Designing an antibody Fv against a Desulfobulbus Hpt domain-containing protein

The site on this Hpt domain-containing protein from Desulfobulbus sp. posed a problem of mixed chemistry. Its largely helical surface interspersed aliphatic and aromatic groups with charged and polar ones, so a binder had to cover nonpolar patches without stranding groups that need hydrogen bonds.

Target sequence: MKGQTYRQTIRDHLASAYLLTEEKIDAVLPAFLDTLLAHMLRLEKNLADNDLEQLAKSGHVLKGALLNLGLHELADMAHAIEQCCATPATVPELPQQVSRLRTEIASFTRQAPRRTKQR

Starting design: VH: EVQLVESGGGVVQPGRSLRLSCAASGFELRFYHMHWVRQAPGKGPEWVAVIYTTGRYKHSADSVKGRFTISRDNSFNTLYLQMNSLGPEDTAVYYCAREEFLYAEGILVTLLDFWGQGTLVTVSS VL: QSVLTQPPSVSGAPGQRVTISCTGSSSKIGGGNSFHWYQQLPGRAPKLLIFDNNKRPSGVPDRFSGSKSGTSASLAITGLQTEDEAYYYCQSYLFFFLEVVFGGGTKVTVL

This is the structural model for those sequences.
């Protein structure tokens, strides 16, 4: 349910903001989702490495990728992660914030649409 | 240090197949989209194909579609290009290249930030 | 019709300024597209020289600069040196077509 809502938000954004047809959206959406997942994986690696400078940079890039897809609420979560990197007192919140963002992104990226072969 | 090393080039007759490899070091391949780019003698680069991080999605130039297949093995940090039905027009130096993403000017921008040294493929009778 | 068109060659004496144009087809290059530039020394792979229109990677001298105007880009080399003799390629990314396109290249000759 929530992942379907995110996917529809992306489709509406690509159609209205970039004037893409449904055919073009279908052709490019899997690539955009794979790119978003790549940014999420890099964010998680930087957290695991305790590299705050790279974590902030990867959070900034992830925010941009989310904005390009029209996912403003998720972009706000990526922005909060970026701000936590700049604010020493909030650094202990980073694991939970990254985990929350991953959960939301996973809800619409872990299942790629594929034509099911019948018969 | 980021390095990309291509191998598998050589001289082959028209109609034959060849498989190129690209060994990556200094970074984990699984975090990056990867490309093949070729350059015929005396000409500029020509994009050949891209494969996305998981290997699930890939896209190739019309000039090679149906004949070339890009693939990756993230556990061995290696990129591949299977080239079938080779003709003289496929003679080129083949490079693998890493794609990097930047957020700039309100747009997500992509670039090929590191290239290997290339491997020469010659298709000749 | 090339999507990105560059002059085949430019030349200059040491110390001079040269510029290389990269003219994009307005039907295929959007006004928001970024341009990158690569330097290719003889016998070597292309190396990133300028990215995102006007940014230099670490290690690239500030005598190299780039600019963009609409669907076209320009690379400038000031204080031309003999080691700058190379081929220079512009590149754009066709975001909505998921394709990378290169210019045909410009040979810079140092007289």
């Amino acid at each position: 349910m929530k992942g379907q809502t995110y996917r529809q938000t992306i489709r509406d954004h690509l159609a209205s903001a970039y004037l893409l047809t449904e055919e073009k959206i279908d052709a490019v959406l899997p690539a955009f989702l794979d790119t978003l997942l790549a940014h999420m994986l890099r964010l998680e690696k930087n957290l695991a490495d305790n590299d705050l400078e790279q974590l902030a940079k990867s959070g900034h890039v992830l925010k941009g990728a989310l904005l390009n897809l029209g996912l403003h609420e998720l972009a706000d979560m990526a922005h909060a992660i970026e701000q936590c990197c700049a604010t020493p007192a909030t650094v202990p919140e980073l694991p939970q914030q990254v985990s929350r963002l991953r959960t939301e992104i996973a809800s619409f990226t872990r299942q790629a649409p594929r034509r099911t072969k019948q018969r | 240090e980021v390095q990309l090393v291509e191998s598998g080039g050589g001289v082959v007759q028209p109609g034959r197949s060849l498989r190129l490899s690209c060994a990556a070091s200094g970074f984990e391949l699984r975090f990056y989209h990867m490309h093949w780019v070729r350059q015929a003698p005396g000409k500029g680069p020509e994009w050949v194909a891209v494969i996305y991080t998981t290997g699930r999605y890939k896209h190739s130039a019309d000039s090679v579609k149906g004949r070339f297949t890009i693939s990756r093995d993230n556990s061995f940090n290696t990129l591949y290009l299977q080239m079938n039905s080779l003709g003289p027009e496929d003679t080129a130096v083949y490079y693998c290249a890493r794609e990097e993403f930047l957020y700039a000017e309100g747009i997500l921008v992509t670039l090929l930030d590191f290239w290997g040294q290339g491997t020469l493929v010659t298709v000749s009778s | 019709q090339s999507v990105l068109t560059q002059p085949p060659s430019v030349s200059g004496a040491p110390g001079q300024r040269v510029t290389i144009s990269c003219t994009g087809s307005s039907s295929k290059i959007g006004g928001g597209n970024s341009f990158h530039w690569y330097q290719q020394l003889p016998g070597r792979a292309p190396k990133l020289l300028i990215f995102d229109n006007n940014k230099r990677p670490s290690g690239v001298p500030d005598r190299f600069s780039g600019s963009k105007s609409g669907t076209s880009a320009s690379l400038a080399i000031t204080g031309l040196q003999t080691e700058d003799e190379a081929y220079y390629y512009c590149q754009s990314y066709l975001f909505f077509f998921l394709e990378v396109v290169f210019g045909g290249g410009t040979k810079v000759t140092v007289l």

Nothing was measured: the structures were computed, and every effect on binding came from a model's assessment of the predicted interface. Residues are numbered sequentially along each chain; binder residues carry the label VH or VL, and all others belong to the target. Each candidate was made from and compared with the parent, the best design at that point. The first parent was the starting design, which could not be placed reliably on the target.

1. The first candidate had tyrosine in place of VH His33, aspartate in place of VH Thr54 and tryptophan in place of VH Tyr103. It was predicted to bind worse and was discarded. The mutations enlarged rings in CDR-H1 and CDR-H3 and added a charge to CDR-H2, but neither design had a dependable pose, and no single mutation could be blamed.

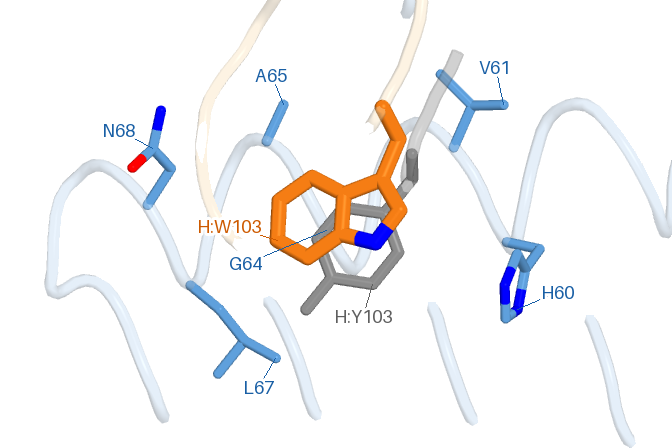
Tryptophan (orange) in place of VH Tyr103 (gray), with target residues including His60, Val61, Gly64 and Asn68 in blue. Dashes in these pictures mark polar contacts in a single prediction; the discussion ignores those that don't recur across predictions.

2. Arginine in place of VH Tyr103 was predicted to impair binding, and the tyrosine stayed. A flexible cation had replaced an aromatic ring, but with the binding orientation still uncertain, contacts could not explain the decline.

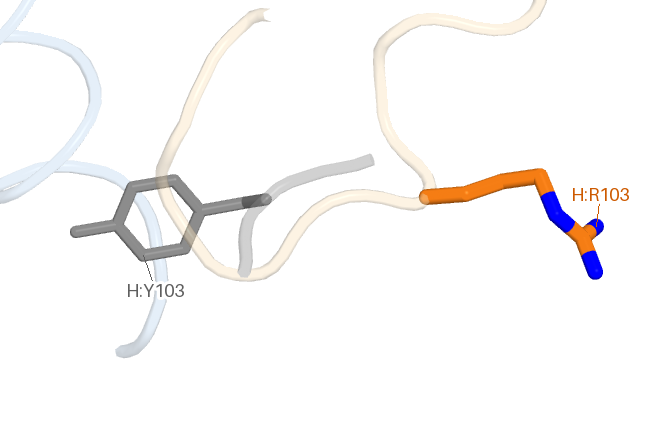
Arginine in place of VH Tyr103, with the parent overlaid on the new pose and no target residue near enough to draw.

3. With glycine in place of VH Leu108, in CDR-H3, the candidate ranked about level with the parent and was not adopted. Removing the side chain had no evident cost in a design that still lacked a defined binding mode.

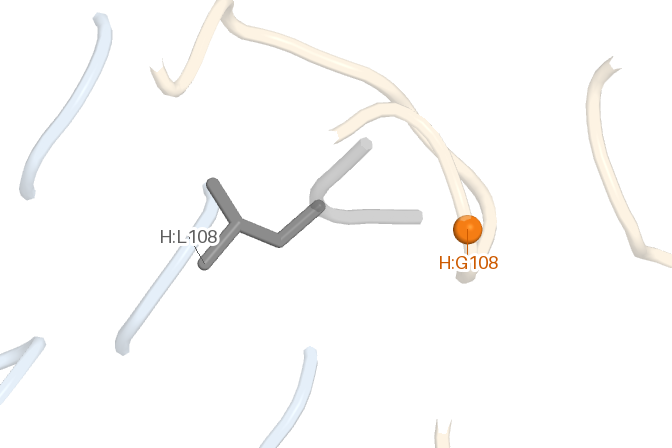
Glycine in place of VH Leu108, with the parent superimposed on the new pose and no target residue within drawing range.

4. Glutamine in place of VH Phe31, combined with methionine in place of VH Leu108, was expected to give a weaker binder. The complex again could not be modelled with confidence, and the effects of the mutations could not be separated. Neither was kept.

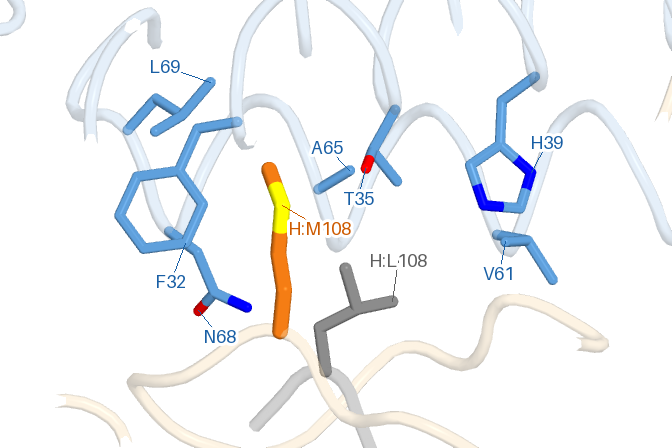
Methionine in place of VH Leu108, among target residues including Phe32, Thr35, Ala65 and Asn68.

5. Valine in place of VH Thr53 was predicted to improve binding, and this candidate became the parent. A credible pose now emerged, with the CDR-H2 valine resting against Ala38. Valine resembles threonine in shape but has a methyl instead of the hydroxyl, which probably made it a better neighbor for the nonpolar alanine.

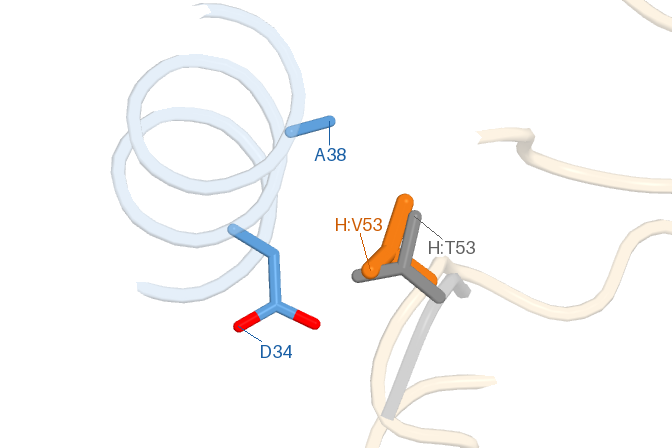
Valine in place of VH Thr53, beside target Asp34 and Ala38.

6. Phenylalanine in place of VH Ile107 was predicted to be tolerated, with no real change in rank, and the parent was retained. The isoleucine had only grazed Asn68, whereas the new ring lay against Tyr18. Elsewhere, the salt bridge between VH Glu28 and Lys45 disappeared, so gain and loss may have cancelled.

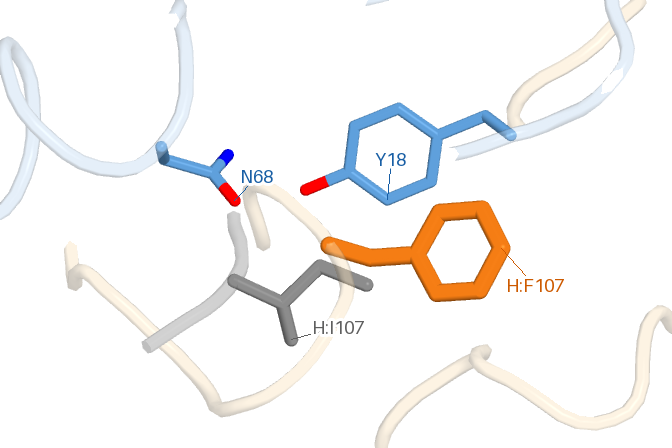
Phenylalanine in place of VH Ile107, with target Tyr18 and Asn68.

7. The candidate with histidine in place of VH Tyr103 ranked far higher and became the parent. The tyrosine had covered His60, Val61 and Gly64, yet the histidine made no lasting contact. Instead the binder shifted, bringing VH Phe101 against Ala38 and VH Ile107 against Phe32 and Thr35, while VH Glu28 lost its salt bridge to Lys45 and VH Phe31 left Arg42. The benefit therefore seemed indirect: the smaller ring may have allowed other CDR-H3 residues to settle against the target.

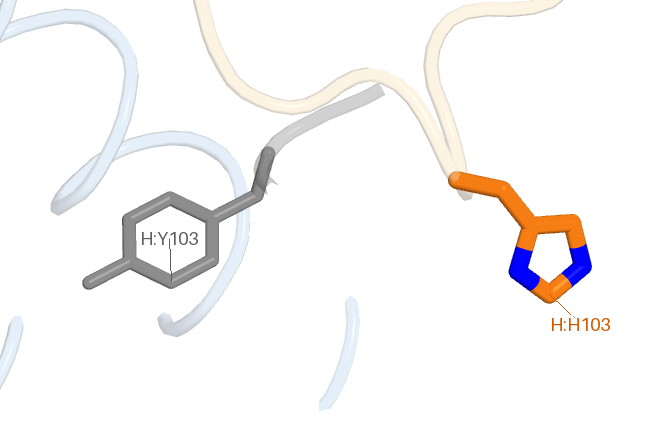
Histidine in place of VH Tyr103, with the parent overlaid on the new pose and no target residue close enough to show.

8. Tyrosine in place of VH Phe31, together with serine in place of VH Thr54, was predicted to be advantageous, and both were carried forward. The phenylalanine had leaned on Lys45, and the tyrosine reached Leu41 as well. The serine preserved the threonine's hydrogen bond to Asp34 and traded packing against that residue for a hydrogen bond involving the backbone. Both changes were chemically plausible, and this comparison alone could not apportion the gain.

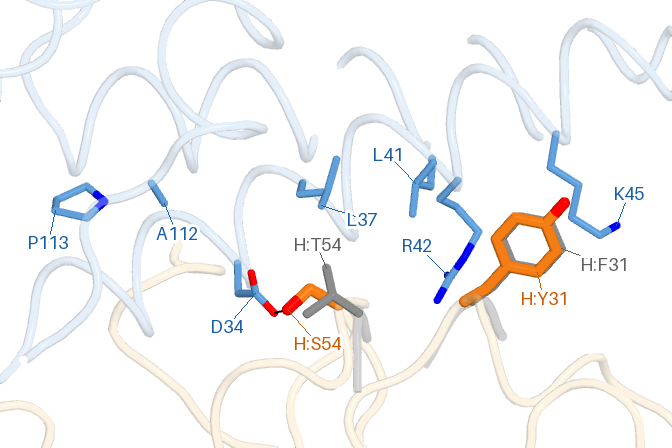
Tyrosine in place of VH Phe31 and serine in place of VH Thr54, with target residues including Asp34, Leu41, Arg42 and Lys45.

9. With phenylalanine back in place of VH Tyr31, the candidate was predicted to bind far worse, so the tyrosine remained. Because VH Ser54 was still present, the reversion isolated the tyrosine hydroxyl and suggested that it had driven the preceding gain. The contacts did not explain the drop: phenylalanine still met Leu41 and Lys45, and even added packing and a backbone hydrogen bond with Arg42. A ring with a polar tip may simply have suited these charged surroundings better.

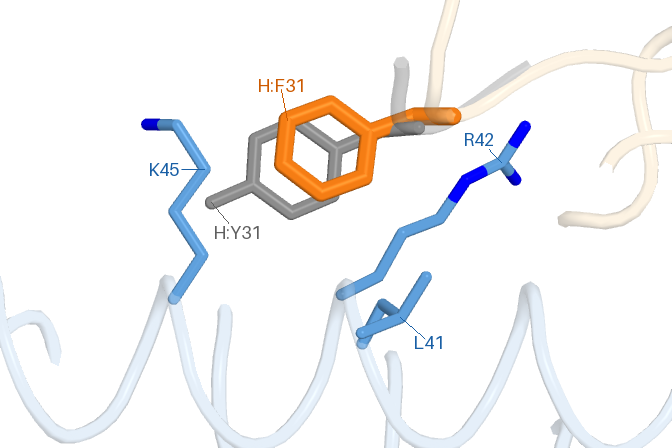
Phenylalanine in place of VH Tyr31, near target Leu41, Arg42 and Lys45.

10. This candidate combined asparagine in place of VH Phe101, tyrosine in place of VH His103 and phenylalanine in place of VH Ile107. It was expected to be a stronger binder and became the parent. The pose shifted again. VH Phe101 had spanned Thr35, Ala38 and His39, whereas the asparagine packed against His39 and hydrogen-bonded to it. VH His103 had only brushed Val61, but the restored tyrosine lay across His60, Gly64 and Leu67, with a backbone hydrogen bond to His60. VH Phe107 met Tyr18, giving up the isoleucine's broad contact with Phe32, Thr35, Leu36, Ala65, Asn68 and Leu69 and its backbone hydrogen bond to Asn68. VH Gly106 gained such a bond to Asn68, VH Leu108 moved its packing from Tyr18 and Asn68 to Ala65, and VH Tyr31 reached Arg42. No mutation could be credited individually, although the contrast with candidate 7 suggested that the preference at VH position 103 depended on the rest of the loop.

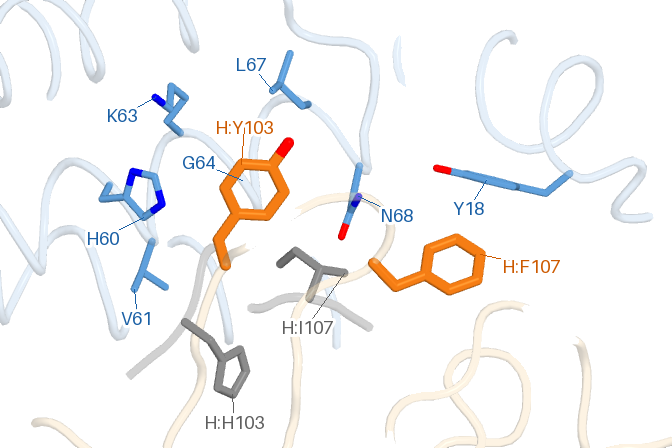
Phenylalanine in place of VH Ile107 and tyrosine in place of VH His103, with the parent overlaid on the new pose and target residues including Tyr18, His60, Gly64 and Leu67.

11. Isoleucine in place of VH Tyr31 and glutamate in place of VH Val53 were together predicted to be severely damaging, and were rejected. In the parent, the tyrosine had lain along Leu41, Arg42 and Lys45, and the valine against Asp34, Leu37 and Ala38. The candidate could no longer be positioned reliably. Loss of the phenol, a carboxylate forced onto a nonpolar patch beside Asp34, or both could have been responsible.

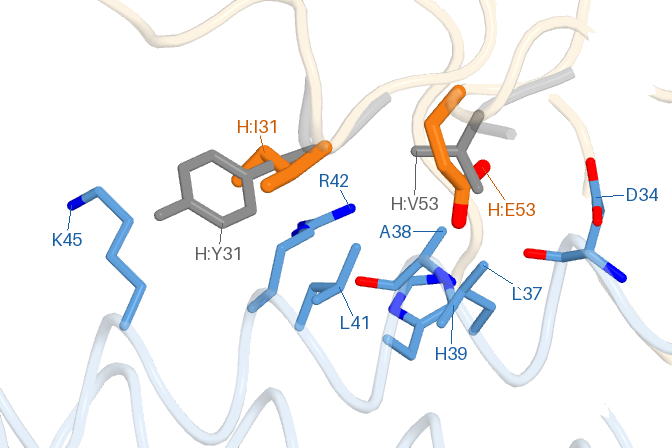
Glutamate in place of VH Val53 and isoleucine in place of VH Tyr31, laid onto the parent's pose, with target residues including Asp34, Leu37, Ala38, Leu41 and Lys45.

12. A candidate carrying phenylalanine in place of VH His33 and methionine in place of VH Leu112 ranked far lower and was dropped. The histidine had packed against Asp34 and hydrogen-bonded to Thr35; phenylalanine touched both, and Ala38, but could not form that bond. VH Tyr103 also lost its backbone hydrogen bond to His60. VH Val53 exchanged packing against Asp34 for a backbone hydrogen bond, and VH Tyr32 gained a hydrogen bond to Arg42. Neither side chain at VH position 112 engaged the target steadily, which made loss of the histidine the likelier cause, though an indirect effect of methionine was not excluded.

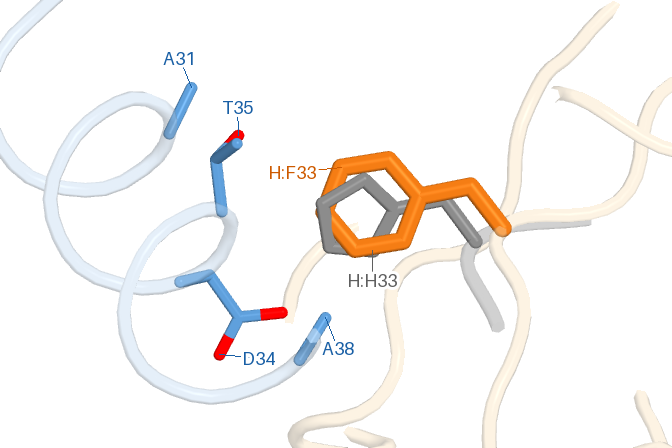
Phenylalanine in place of VH His33, with target Ala31, Asp34, Thr35 and Ala38.

13. With tyrosine in place of VH Phe107, the candidate was predicted to bind about as well as the parent, which was retained. The contact with Tyr18 lapsed, as did the backbone hydrogen bonds from VH Gly106 and VH Leu108 to Asn68. The unchanged rank suggested that these interactions were not essential.

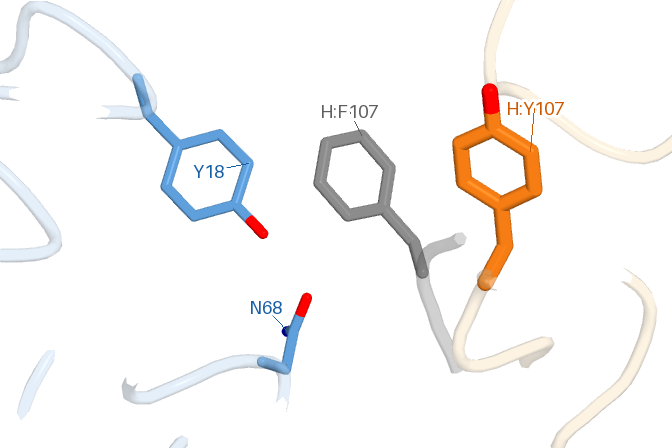
Tyrosine in place of VH Phe107, with target Tyr18 and Asn68.

14. Proline in place of VH Leu108, paired with glutamate in place of VL Phe96, was predicted to impair binding, and neither was kept. The leucine had covered Gly64 and Ala65 and made a backbone hydrogen bond to Asn68; proline, which lacks an amide hydrogen, met Tyr18 instead. In CDR-L3, the phenylalanine had nestled among Tyr18, Leu20 and Phe32, with a backbone hydrogen bond to Lys24. Glutamate formed a salt bridge with Lys24 but packed only against Leu20. VH Asn101 also left His39 for Thr35, and VH Val53 lost Leu37, while VH Tyr103 added Val61 and Ala65. The new contacts apparently did not repay the losses, but the share of each mutation was unknown.

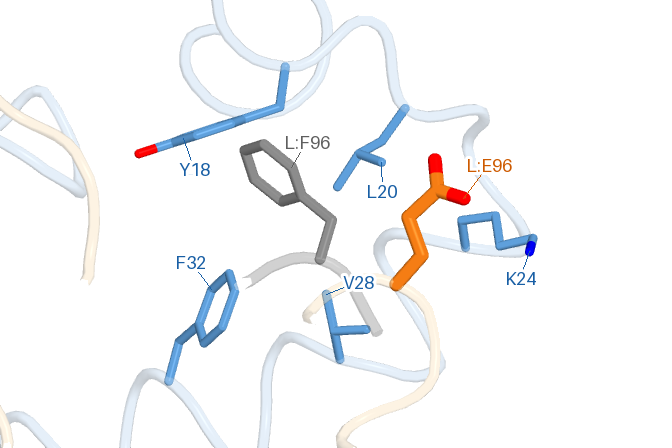
Glutamate in place of VL Phe96, with target Tyr18, Leu20, Lys24, Val28 and Phe32.

The best design overall was candidate 10, which was predicted to bind far better than the starting design and had a confidently modelled interface. Its new residues were VH Tyr31, VH Val53, VH Ser54, VH Asn101 and VH Phe107.

Final design: VH: EVQLVESGGGVVQPGRSLRLSCAASGFELRYYHMHWVRQAPGKGPEWVAVIYVSGRYKHSADSVKGRFTISRDNSFNTLYLQMNSLGPEDTAVYYCAREENLYAEGFLVTLLDFWGQGTLVTVSS VL: QSVLTQPPSVSGAPGQRVTISCTGSSSKIGGGNSFHWYQQLPGRAPKLLIFDNNKRPSGVPDRFSGSKSGTSASLAITGLQTEDEAYYYCQSYLFFFLEVVFGGGTKVTVL

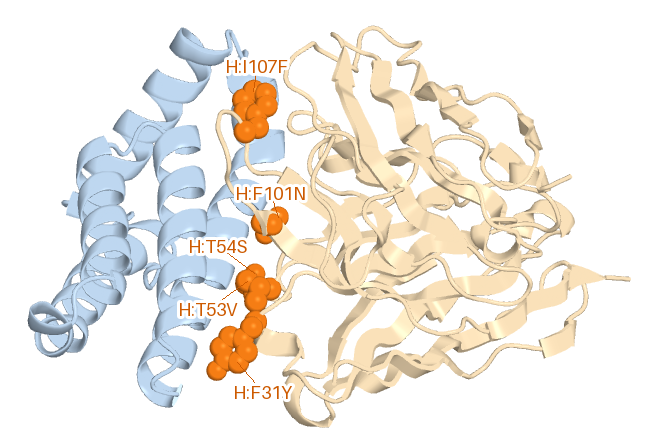
The whole final complex, with the target pale blue, the binder pale orange and side chains that differ from the start as orange spheres.

The predictions favored a binder that matched the alternating chemistry of the target helix from Asp34 to Lys45. The clearest support was for tyrosine at VH position 31, against Leu41, Arg42 and Lys45, and a small nonpolar side chain at VH position 53, against Leu37 and Ala38. Combined mutations gave less direct support to hydrogen-bonding side chains at VH positions 33 and 101, facing Thr35 and His39, while either serine or threonine at VH position 54 could bond to Asp34. Nonpolar packing extended the interface, with VH Leu108 over Gly64 and Ala65 and VL Phe96 among Tyr18, Leu20 and Phe32. The choice of tyrosine or histidine at VH position 103 appeared to depend on its neighbors, and VH position 107 was permissive. The predictions argued against removing the hydroxyl of VH Tyr31 and, more tentatively, against arginine at VH position 103, larger aromatic rings at VH position 33, proline at VH position 108, and glutamate at VH position 53 or VL position 96.